# Substitutions in a nanobody against Dynein light chain roadblock

Target, arthropod Dynein light chain roadblock: MANQLEETLKRIQSSDGVEGFIVLNNDGVPIKSTIEHSTAVRYSGMIQMLIGPSKQMHKQFNAKDELKSMRLRTKKKEIIIVLDKLYTMIVIQNPTGAKPPI

Starting binder, a nanobody: QVQLVESGGGLVQPGGSLRLSCVDSRSVSRLNIKNWYRQAPGKERELVAALILGMIRDYADSVKGRFTISRDNAKNTVYLQMRDLKPEDTAVYYCNLEIVLSEEPSPWGQGTQVTVSS

Predicted starting complex, target first:
């Protein structure tokens, strides 16, 4: 039902360290966001500038494989980018929550 | 058709370890949450661990530090490594897959029994 969709998004938002998320359609337009609009637009624009070159770079290294996600860690934040067939999801996470094991 | 299959349950003594597996070979969106739930007799099903978008791990307070969720994408398998098991962990454990932005019901596996008994 419709509330299951919203419940799943709420679970992502309430996850450890998550500050917010943005869902982009294939045209790069935010269609769902928990982040203030002007900030979401800026993140979307910056991330979209990275996606094309990252795919091109990976393709040169391994043409048989596909780039599925990226994780950017800055001094203050972690930005998770998941590339799916119909959507791109961007999650902003505070890295003080947990350090991923290797 | 291919469906969720849990395995790895069994009888262990307190303090013991088990690793549960959940295999799902269906083609699915990468925008997903992979969950482990458990249900003890006479109790409601409760969330134990989640692997969100393949990258964020979330745990119930009762299992933090003892349980670890992980995955092997090549095998379409998600794992629940359970350590320092306690009698309170006795339950049927179920895996479950949620697709972000989907209204389709999330499928359930058959479950695997974990019994912690001295």
């Amino acid at each position: 039902m419709a509330n299951q969709l919203e419940e799943t998004l709420k679970r992502i938002q309430s996850s450890d360290g998550v500050e917010g998320f943005i869902v982009l359609n294939n045209d790069g337009v935010p269609i769902k966001s928990t982040i203030e609009h002007s900030t979401a637009v800026r993140y979307s624009g910056m991330i979209q500038m990275l996606i094309g070159p990252s795919k091109q770079m990976h393709k040169q290294f391994n043409a048989k494989d596909e780039l599925k996600s990226m994780r950017l860690r800055t001094k203050k934040k972690e930005i998770i980018i998941v590339l799916d067939k119909l959507y791109t999801m961007i999650v902003i996470q505070n890295p003080t929550g947990a350090k991923p094991p290797i | 058709q291919v469906q969720l299959v849990e395995s790895g349950g069994g009888l262990v003594q307190p303090g013991g370890s088990l690793r549960l597996s959940c295999v799902d070979s269906r083609s699915v969106s990468r925008l997903n949450i992979k969950n482990w739930y458990r249900q003890a007799p006479g109790k409601e099903r409760e969330l134990v661990a989640a692997l969100i978008l393949g990258m964020i791990r979330d745990y119930a307070d009762s299992v933090k530090g003892r349980f670890t969720i992980s995955r092997d994408n090549a095998k379409n398998t998600v794992y629940l490594q359970m350590r320092d098991l306690k009698p309170e962990d006795t339950a049927v454990y179920y895996c479950n897959l949620e697709i972000v932005l989907s209204e389709e019901p999330s499928p359930w596996g058959q479950g695997t029994q974990v019994t912690v008994s001295s």

The site spanned a target helix bearing Leu5, Thr8, Arg11 and Ile12, strands bearing Ser69, Arg71, Ile80, Val82 and Met89, and loop residues Lys68, Asp84 and Tyr87. Numbering runs sequentially along each chain, rather than by an antibody scheme. All structures and outcomes here are model predictions, untested by experiment. Each design was compared with its parent, the best binder up to that point.

## 1. L31G

Swapped into the parent, L31G greatly impaired predicted binding. Leu31, in the binder's CDR1, had packed against target Val82, Asp84, Tyr87 and Met89; with glycine, the model found no reliable pose. Removing the side chain probably left this largely hydrophobic patch uncovered. The parent was kept.

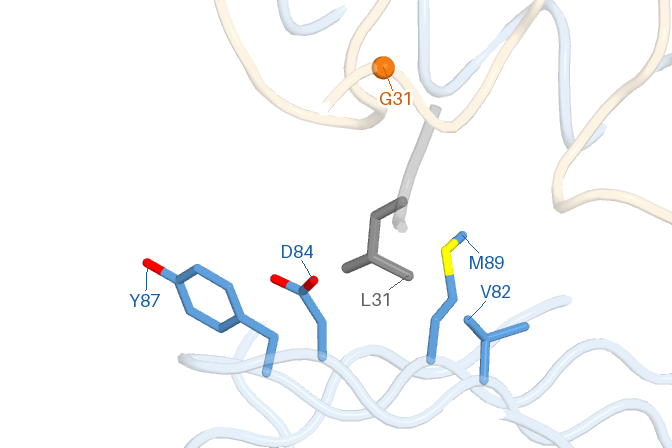
L31G overlaid on the parent's pose, with the old side chain gray, the new residue orange, and target Val82, Asp84, Tyr87 and Met89 blue. Throughout, dashed lines are the polar contacts of just the one model drawn; the text follows the consensus of the predictions, so the two can differ.

## 2. N35K, I52L, L53G

N35K in CDR1, with I52L and L53G in CDR2, sharply weakened predicted binding and was dropped. Binder Asn35 had hydrogen-bonded to target Arg11, Ile52 had grazed Ile12 and Ser15, and Leu53 had rested on Met89. No dependable pose emerged. Lysine might repel Arg11 and glycine might leave a cavity, but neither effect was isolated.

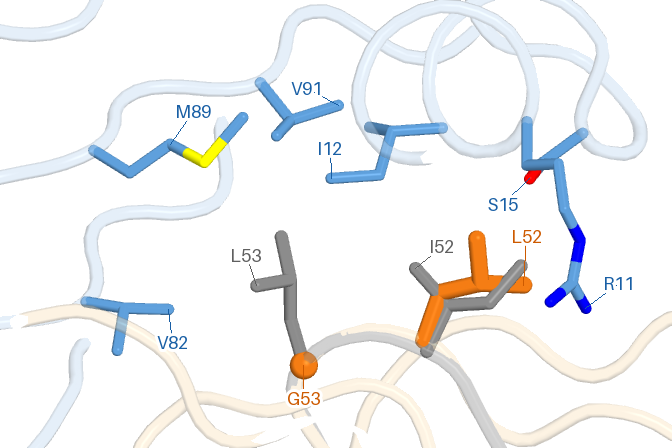
I52L and L53G overlaid on the parent's pose, with target Arg11, Ile12, Ser15 and Met89.

## 3. E103M

E103M, in CDR3, was probably indistinguishable from the parent in modelled binding. Methionine kept the glutamate's packing on target Leu5 and reached Met1, while binder Leu101 lost contact with target Leu9. These changes may have offset each other. The parent stayed.

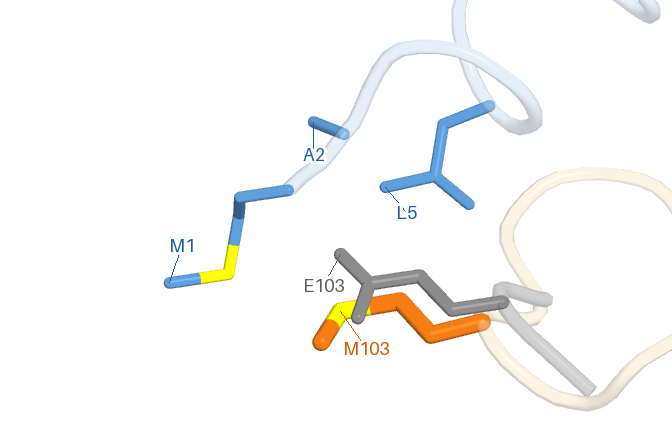
E103M beside target Met1, Ala2 and Leu5.

## 4. M55E

In predicted binding, M55E made the binder superior to the parent. This CDR2 methionine had packed on target Arg71 and Ile80, with a backbone hydrogen bond to Arg71. Glutamate kept that bond and the Ile80 contact, adding a salt bridge to Arg71 and a hydrogen bond to Ser69. A carboxylate apparently suited these polar neighbors, and the design became the parent.

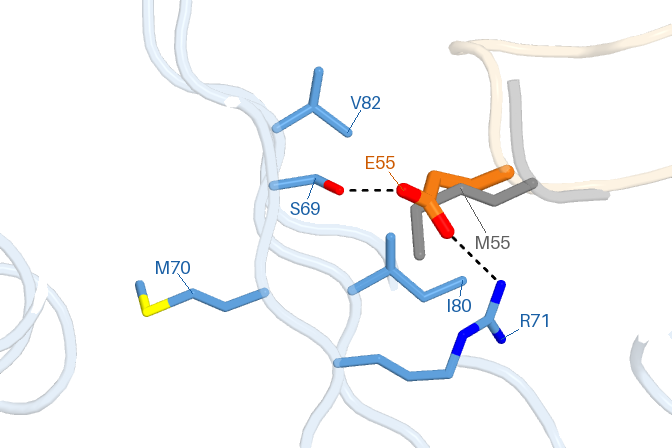
M55E with target Ser69, Arg71 and Ile80.

## 5. S102P

Introducing S102P into CDR3 impaired predicted binding. Serine had brushed target Gln4 and Leu5, whereas proline brushed Leu86 and Tyr87. Contacts gained elsewhere, including binder Ile33 on target Ile12, left the decline unexplained. Proline's rigidity or missing backbone NH may have disfavored the loop's bound shape. It was discarded.

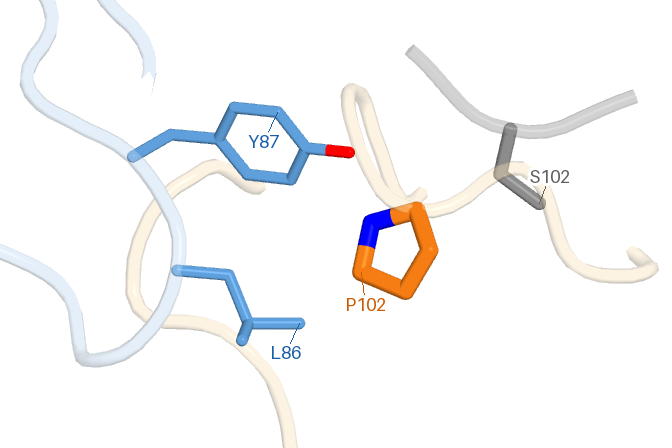
S102P near target Leu86 and Tyr87, with the parent overlaid on the new pose.

## 6. E103Q

The CDR3 substitution E103Q left predicted binding essentially as it was. In this parent, glutamate only skimmed target Asn3, Gln4 and Leu5, and glutamine skimmed Gln4. As with methionine, losing the charge seemed to matter little. The parent was retained.

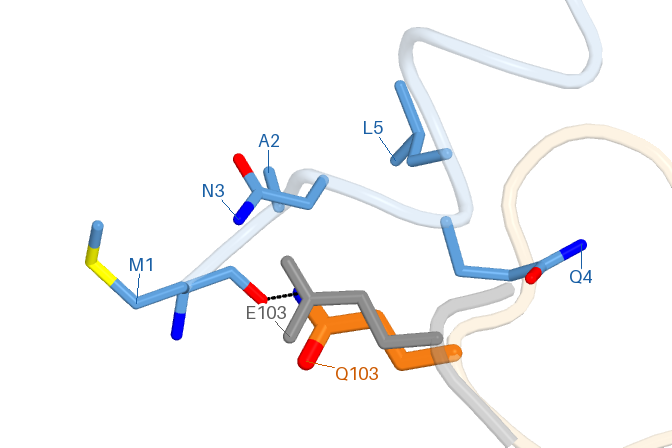
E103Q alongside target Asn3, Gln4 and Leu5.

## 7. R57M

R57M, in CDR2, probably bound about as well as the parent, according to the model. Arginine had no persistent target contact, and methionine only grazed target Asp16, suggesting a peripheral position. A hydrogen bond from binder Glu98 to target Thr8 appeared without evident benefit. Arg57 stayed.

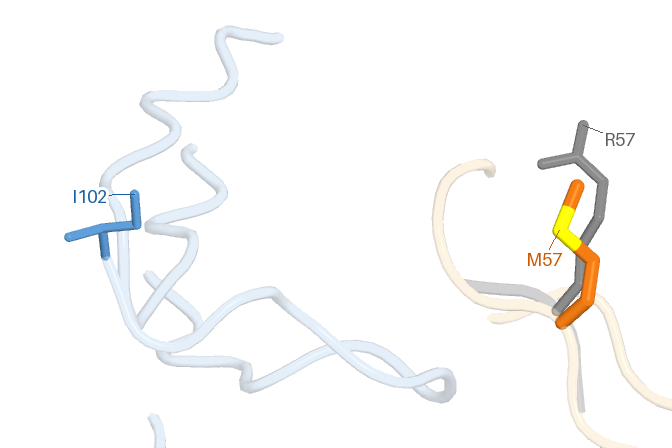
R57M with target Ile102.

## 8. S29M, L31F, R57V

Together, S29M, L31F and R57V made the binder inferior in predicted binding and were set aside. Met29 lost the serine's hydrogen bond to target Asp84. Phe31 covered the leucine's patch and reached target Leu83 and Thr88, while binder Arg30 traded its salt bridge with Glu66 for one with Asp84. Val57 remained marginal. The lost bond or the bulkier ring could have been responsible.

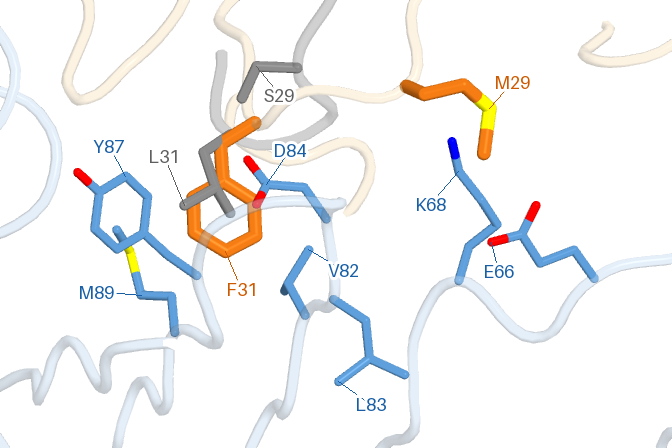
L31F and S29M with target Lys68, Val82, Asp84, Tyr87 and Met89.

## 9. L31A, A50G, E55R

Swapped in together, L31A, A50G and E55R severely impaired predicted binding, and the parent stood. Ala31 held none of the leucine's contacts, while Gly50, like alanine, hardly reached target Arg11. Arg55 paired with target Glu78 but lay near the like charges of Arg71 and Arg73. The pose shifted. Lost packing and charge repulsion were both plausible causes.

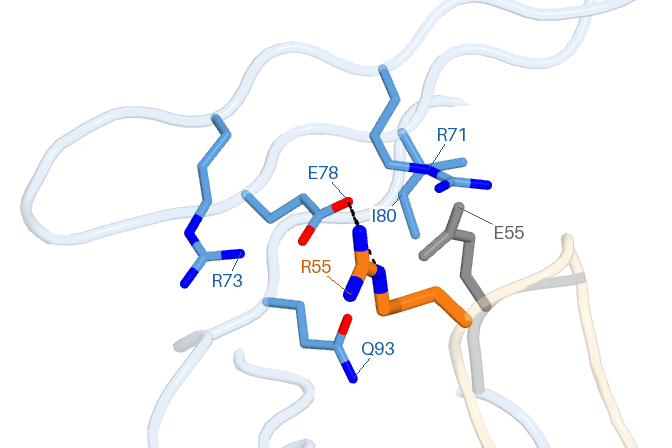
E55R with target Arg71, Arg73 and Glu78, with the parent overlaid on the new pose.

## 10. R30H

R30H, in CDR1, left predicted binding about level. Histidine preserved the packing on target Lys68, the hydrogen bond to the Leu83 backbone and the binder's backbone bond to Asp84. Both the Glu66 salt bridge and the like-charge approach to Lys68 disappeared, perhaps cancelling out. The parent was unchanged.

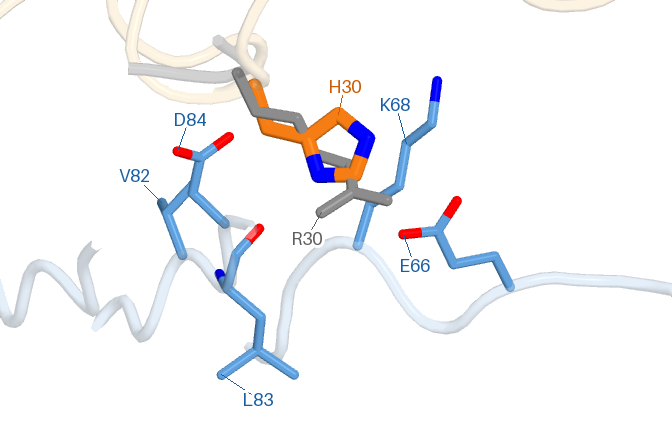
R30H with target Glu66, Lys68, Leu83 and Asp84.

## 11. E55M, R57K, D58N

The CDR2 combination E55M, R57K and D58N was predicted to bind more loosely than the parent and was not kept. Met55 packed on target Arg71 and Ile80 but lost the salt bridge and hydrogen bonds. Lys57 stayed clear of the target, and Asn58, like aspartate, brushed Ser15 and Asp16. Given design 4, the reversion at 55 was the likeliest cause.

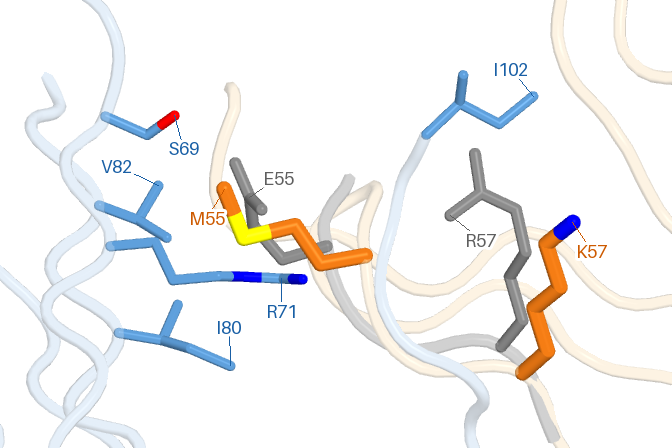
E55M and R57K with target Ser69, Arg71, Ile80 and Ile102.

## 12. I52M

In terms of predicted binding, I52M put the binder on par with the parent. Methionine packed on target Arg11, Ile12 and Ser15, where isoleucine had made only glancing contact. Binder Val100 lost its contact with Ile12, however, so packing may have been largely redistributed. Ile52 remained.

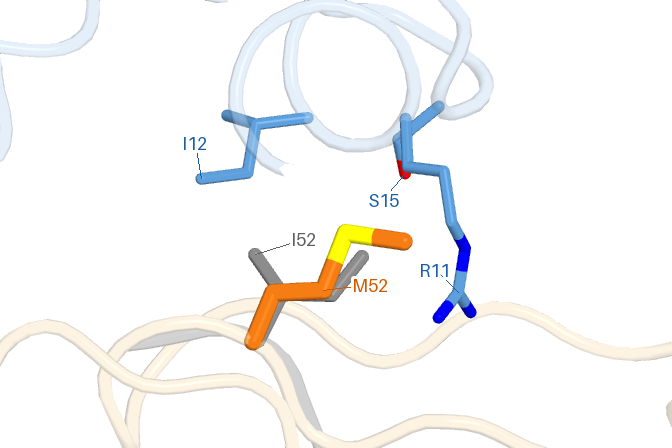
I52M with target Arg11, Ile12 and Ser15.

## 13. L31R

Placed in the parent, L31R drastically impaired predicted binding and was rejected. The leucine's packing gave way to a complex the model could not position reliably. Although target Asp84 was nearby, burying a long, charged side chain against Val82 and Met89 was presumably costly.

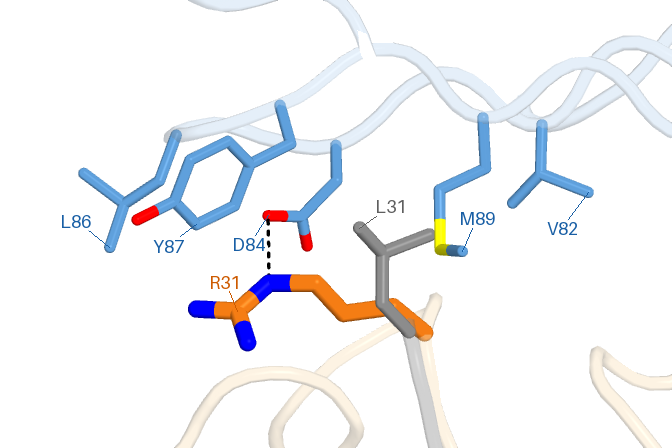
L31R with target Val82, Asp84, Tyr87 and Met89.

## 14. R30N

The CDR1 substitution R30N strengthened predicted binding and gave the new parent. Asparagine kept the contacts with target Lys68, Leu83 and Asp84, shedding the Glu66 salt bridge and the like-charge approach to Lys68. Histidine had done the same without benefit, so charge relief alone was no explanation. The smaller amide may have fitted better; binder Ile56 and Asp58 also gained packing on target Gln93 and Ser15, respectively.

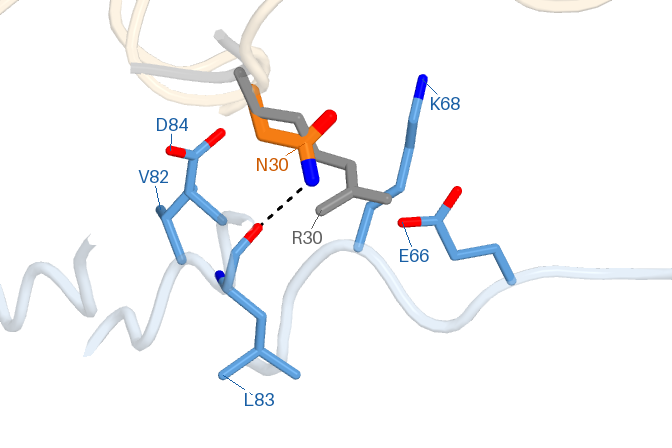
R30N with target Glu66, Lys68, Leu83 and Asp84.

## 15. I33L, K34R, E98N

I33L and K34R in CDR1, with E98N in CDR3, probably bound more tightly than the parent in the model, and all were carried forward. Leu33 extended the isoleucine's packing from target Arg11 to Thr8 and Ile12. Asn98 replaced a salt bridge to Arg11 with a hydrogen bond, and position 34 still made no lasting contact. Binder Leu47 also settled against Arg11. A closer fit along the helix may have helped, though no substitution was tested alone.

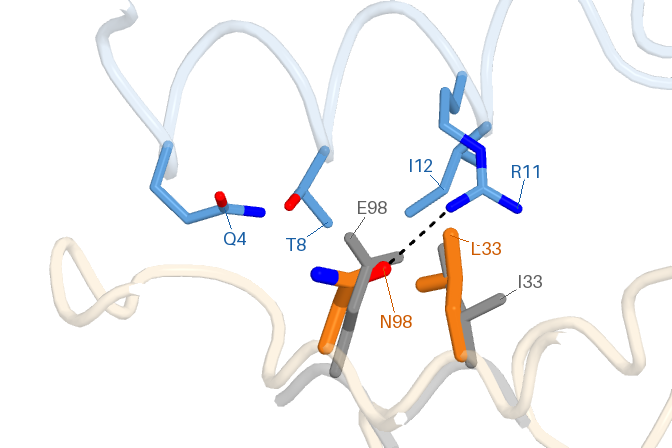
I33L and E98N with target Thr8, Arg11 and Ile12.

## 16. V100I

In predicted binding, V100I made the binder far inferior to the parent, which was kept. Both CDR3 side chains packed on target Ile12, and binder Ile56 gained contact with target Val91. The contacts did not explain so large a loss; the extra carbon may have crowded the helix.

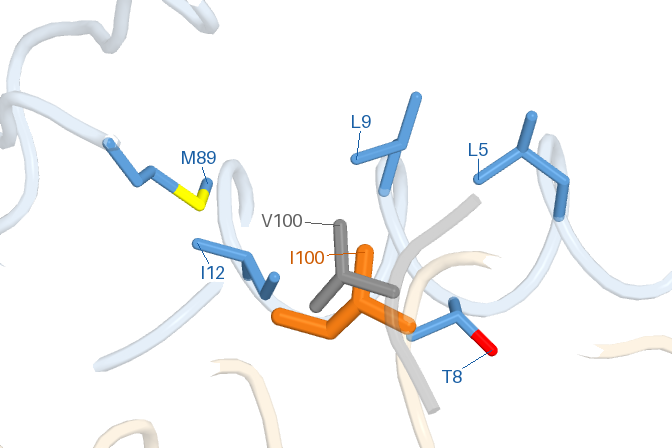
V100I with target Leu5, Thr8, Ile12 and Met89.

## The best design and what the target favors

Design 15 was best overall, with a confidently modelled interface and far better predicted binding than the starting binder. It carried R30N, I33L, K34R, M55E and E98N.

Final binder: QVQLVESGGGLVQPGGSLRLSCVDSRSVSNLNLRNWYRQAPGKERELVAALILGEIRDYADSVKGRFTISRDNAKNTVYLQMRDLKPEDTAVYYCNLNIVLSEEPSPWGQGTQVTVSS

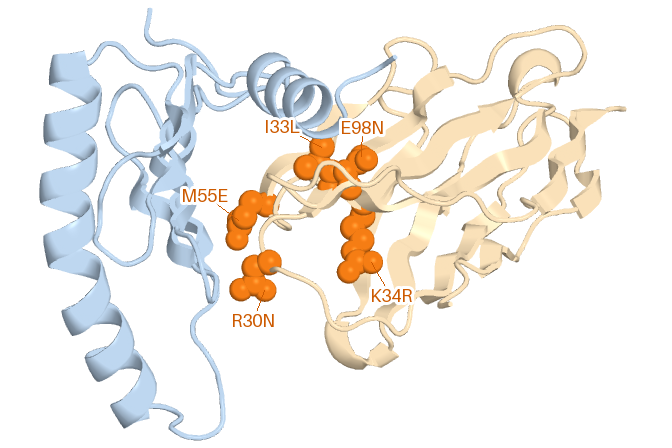
The whole final complex, with the target pale blue, the binder pale orange and side chains differing from the start as orange spheres.

The predictions favored leucine at binder position 31, covering target Val82 and Met89, with Leu53 alongside. Around that hydrophobic center they favored polar partners: glutamate at 55 for target Arg71 and Ser69, and asparagine at 30 beside Lys68 and the Leu83 backbone, with Ser29 bonded to Asp84. Along the target helix, the best design used aliphatic Leu33 and Val100 against Ile12, and the amides of Asn35 and Asn98 against Arg11, although only position 100 was probed alone.

Binder positions 52, 57 and 103 tolerated their single substitutions without predicted gain. The predictions argued against glycine or arginine at 31, isoleucine at 100 and proline at 102. Less certainly, since these came in combinations, they also disfavored stripping the side chain from 53 or placing positive charge at 35 or 55, next to the target's arginines.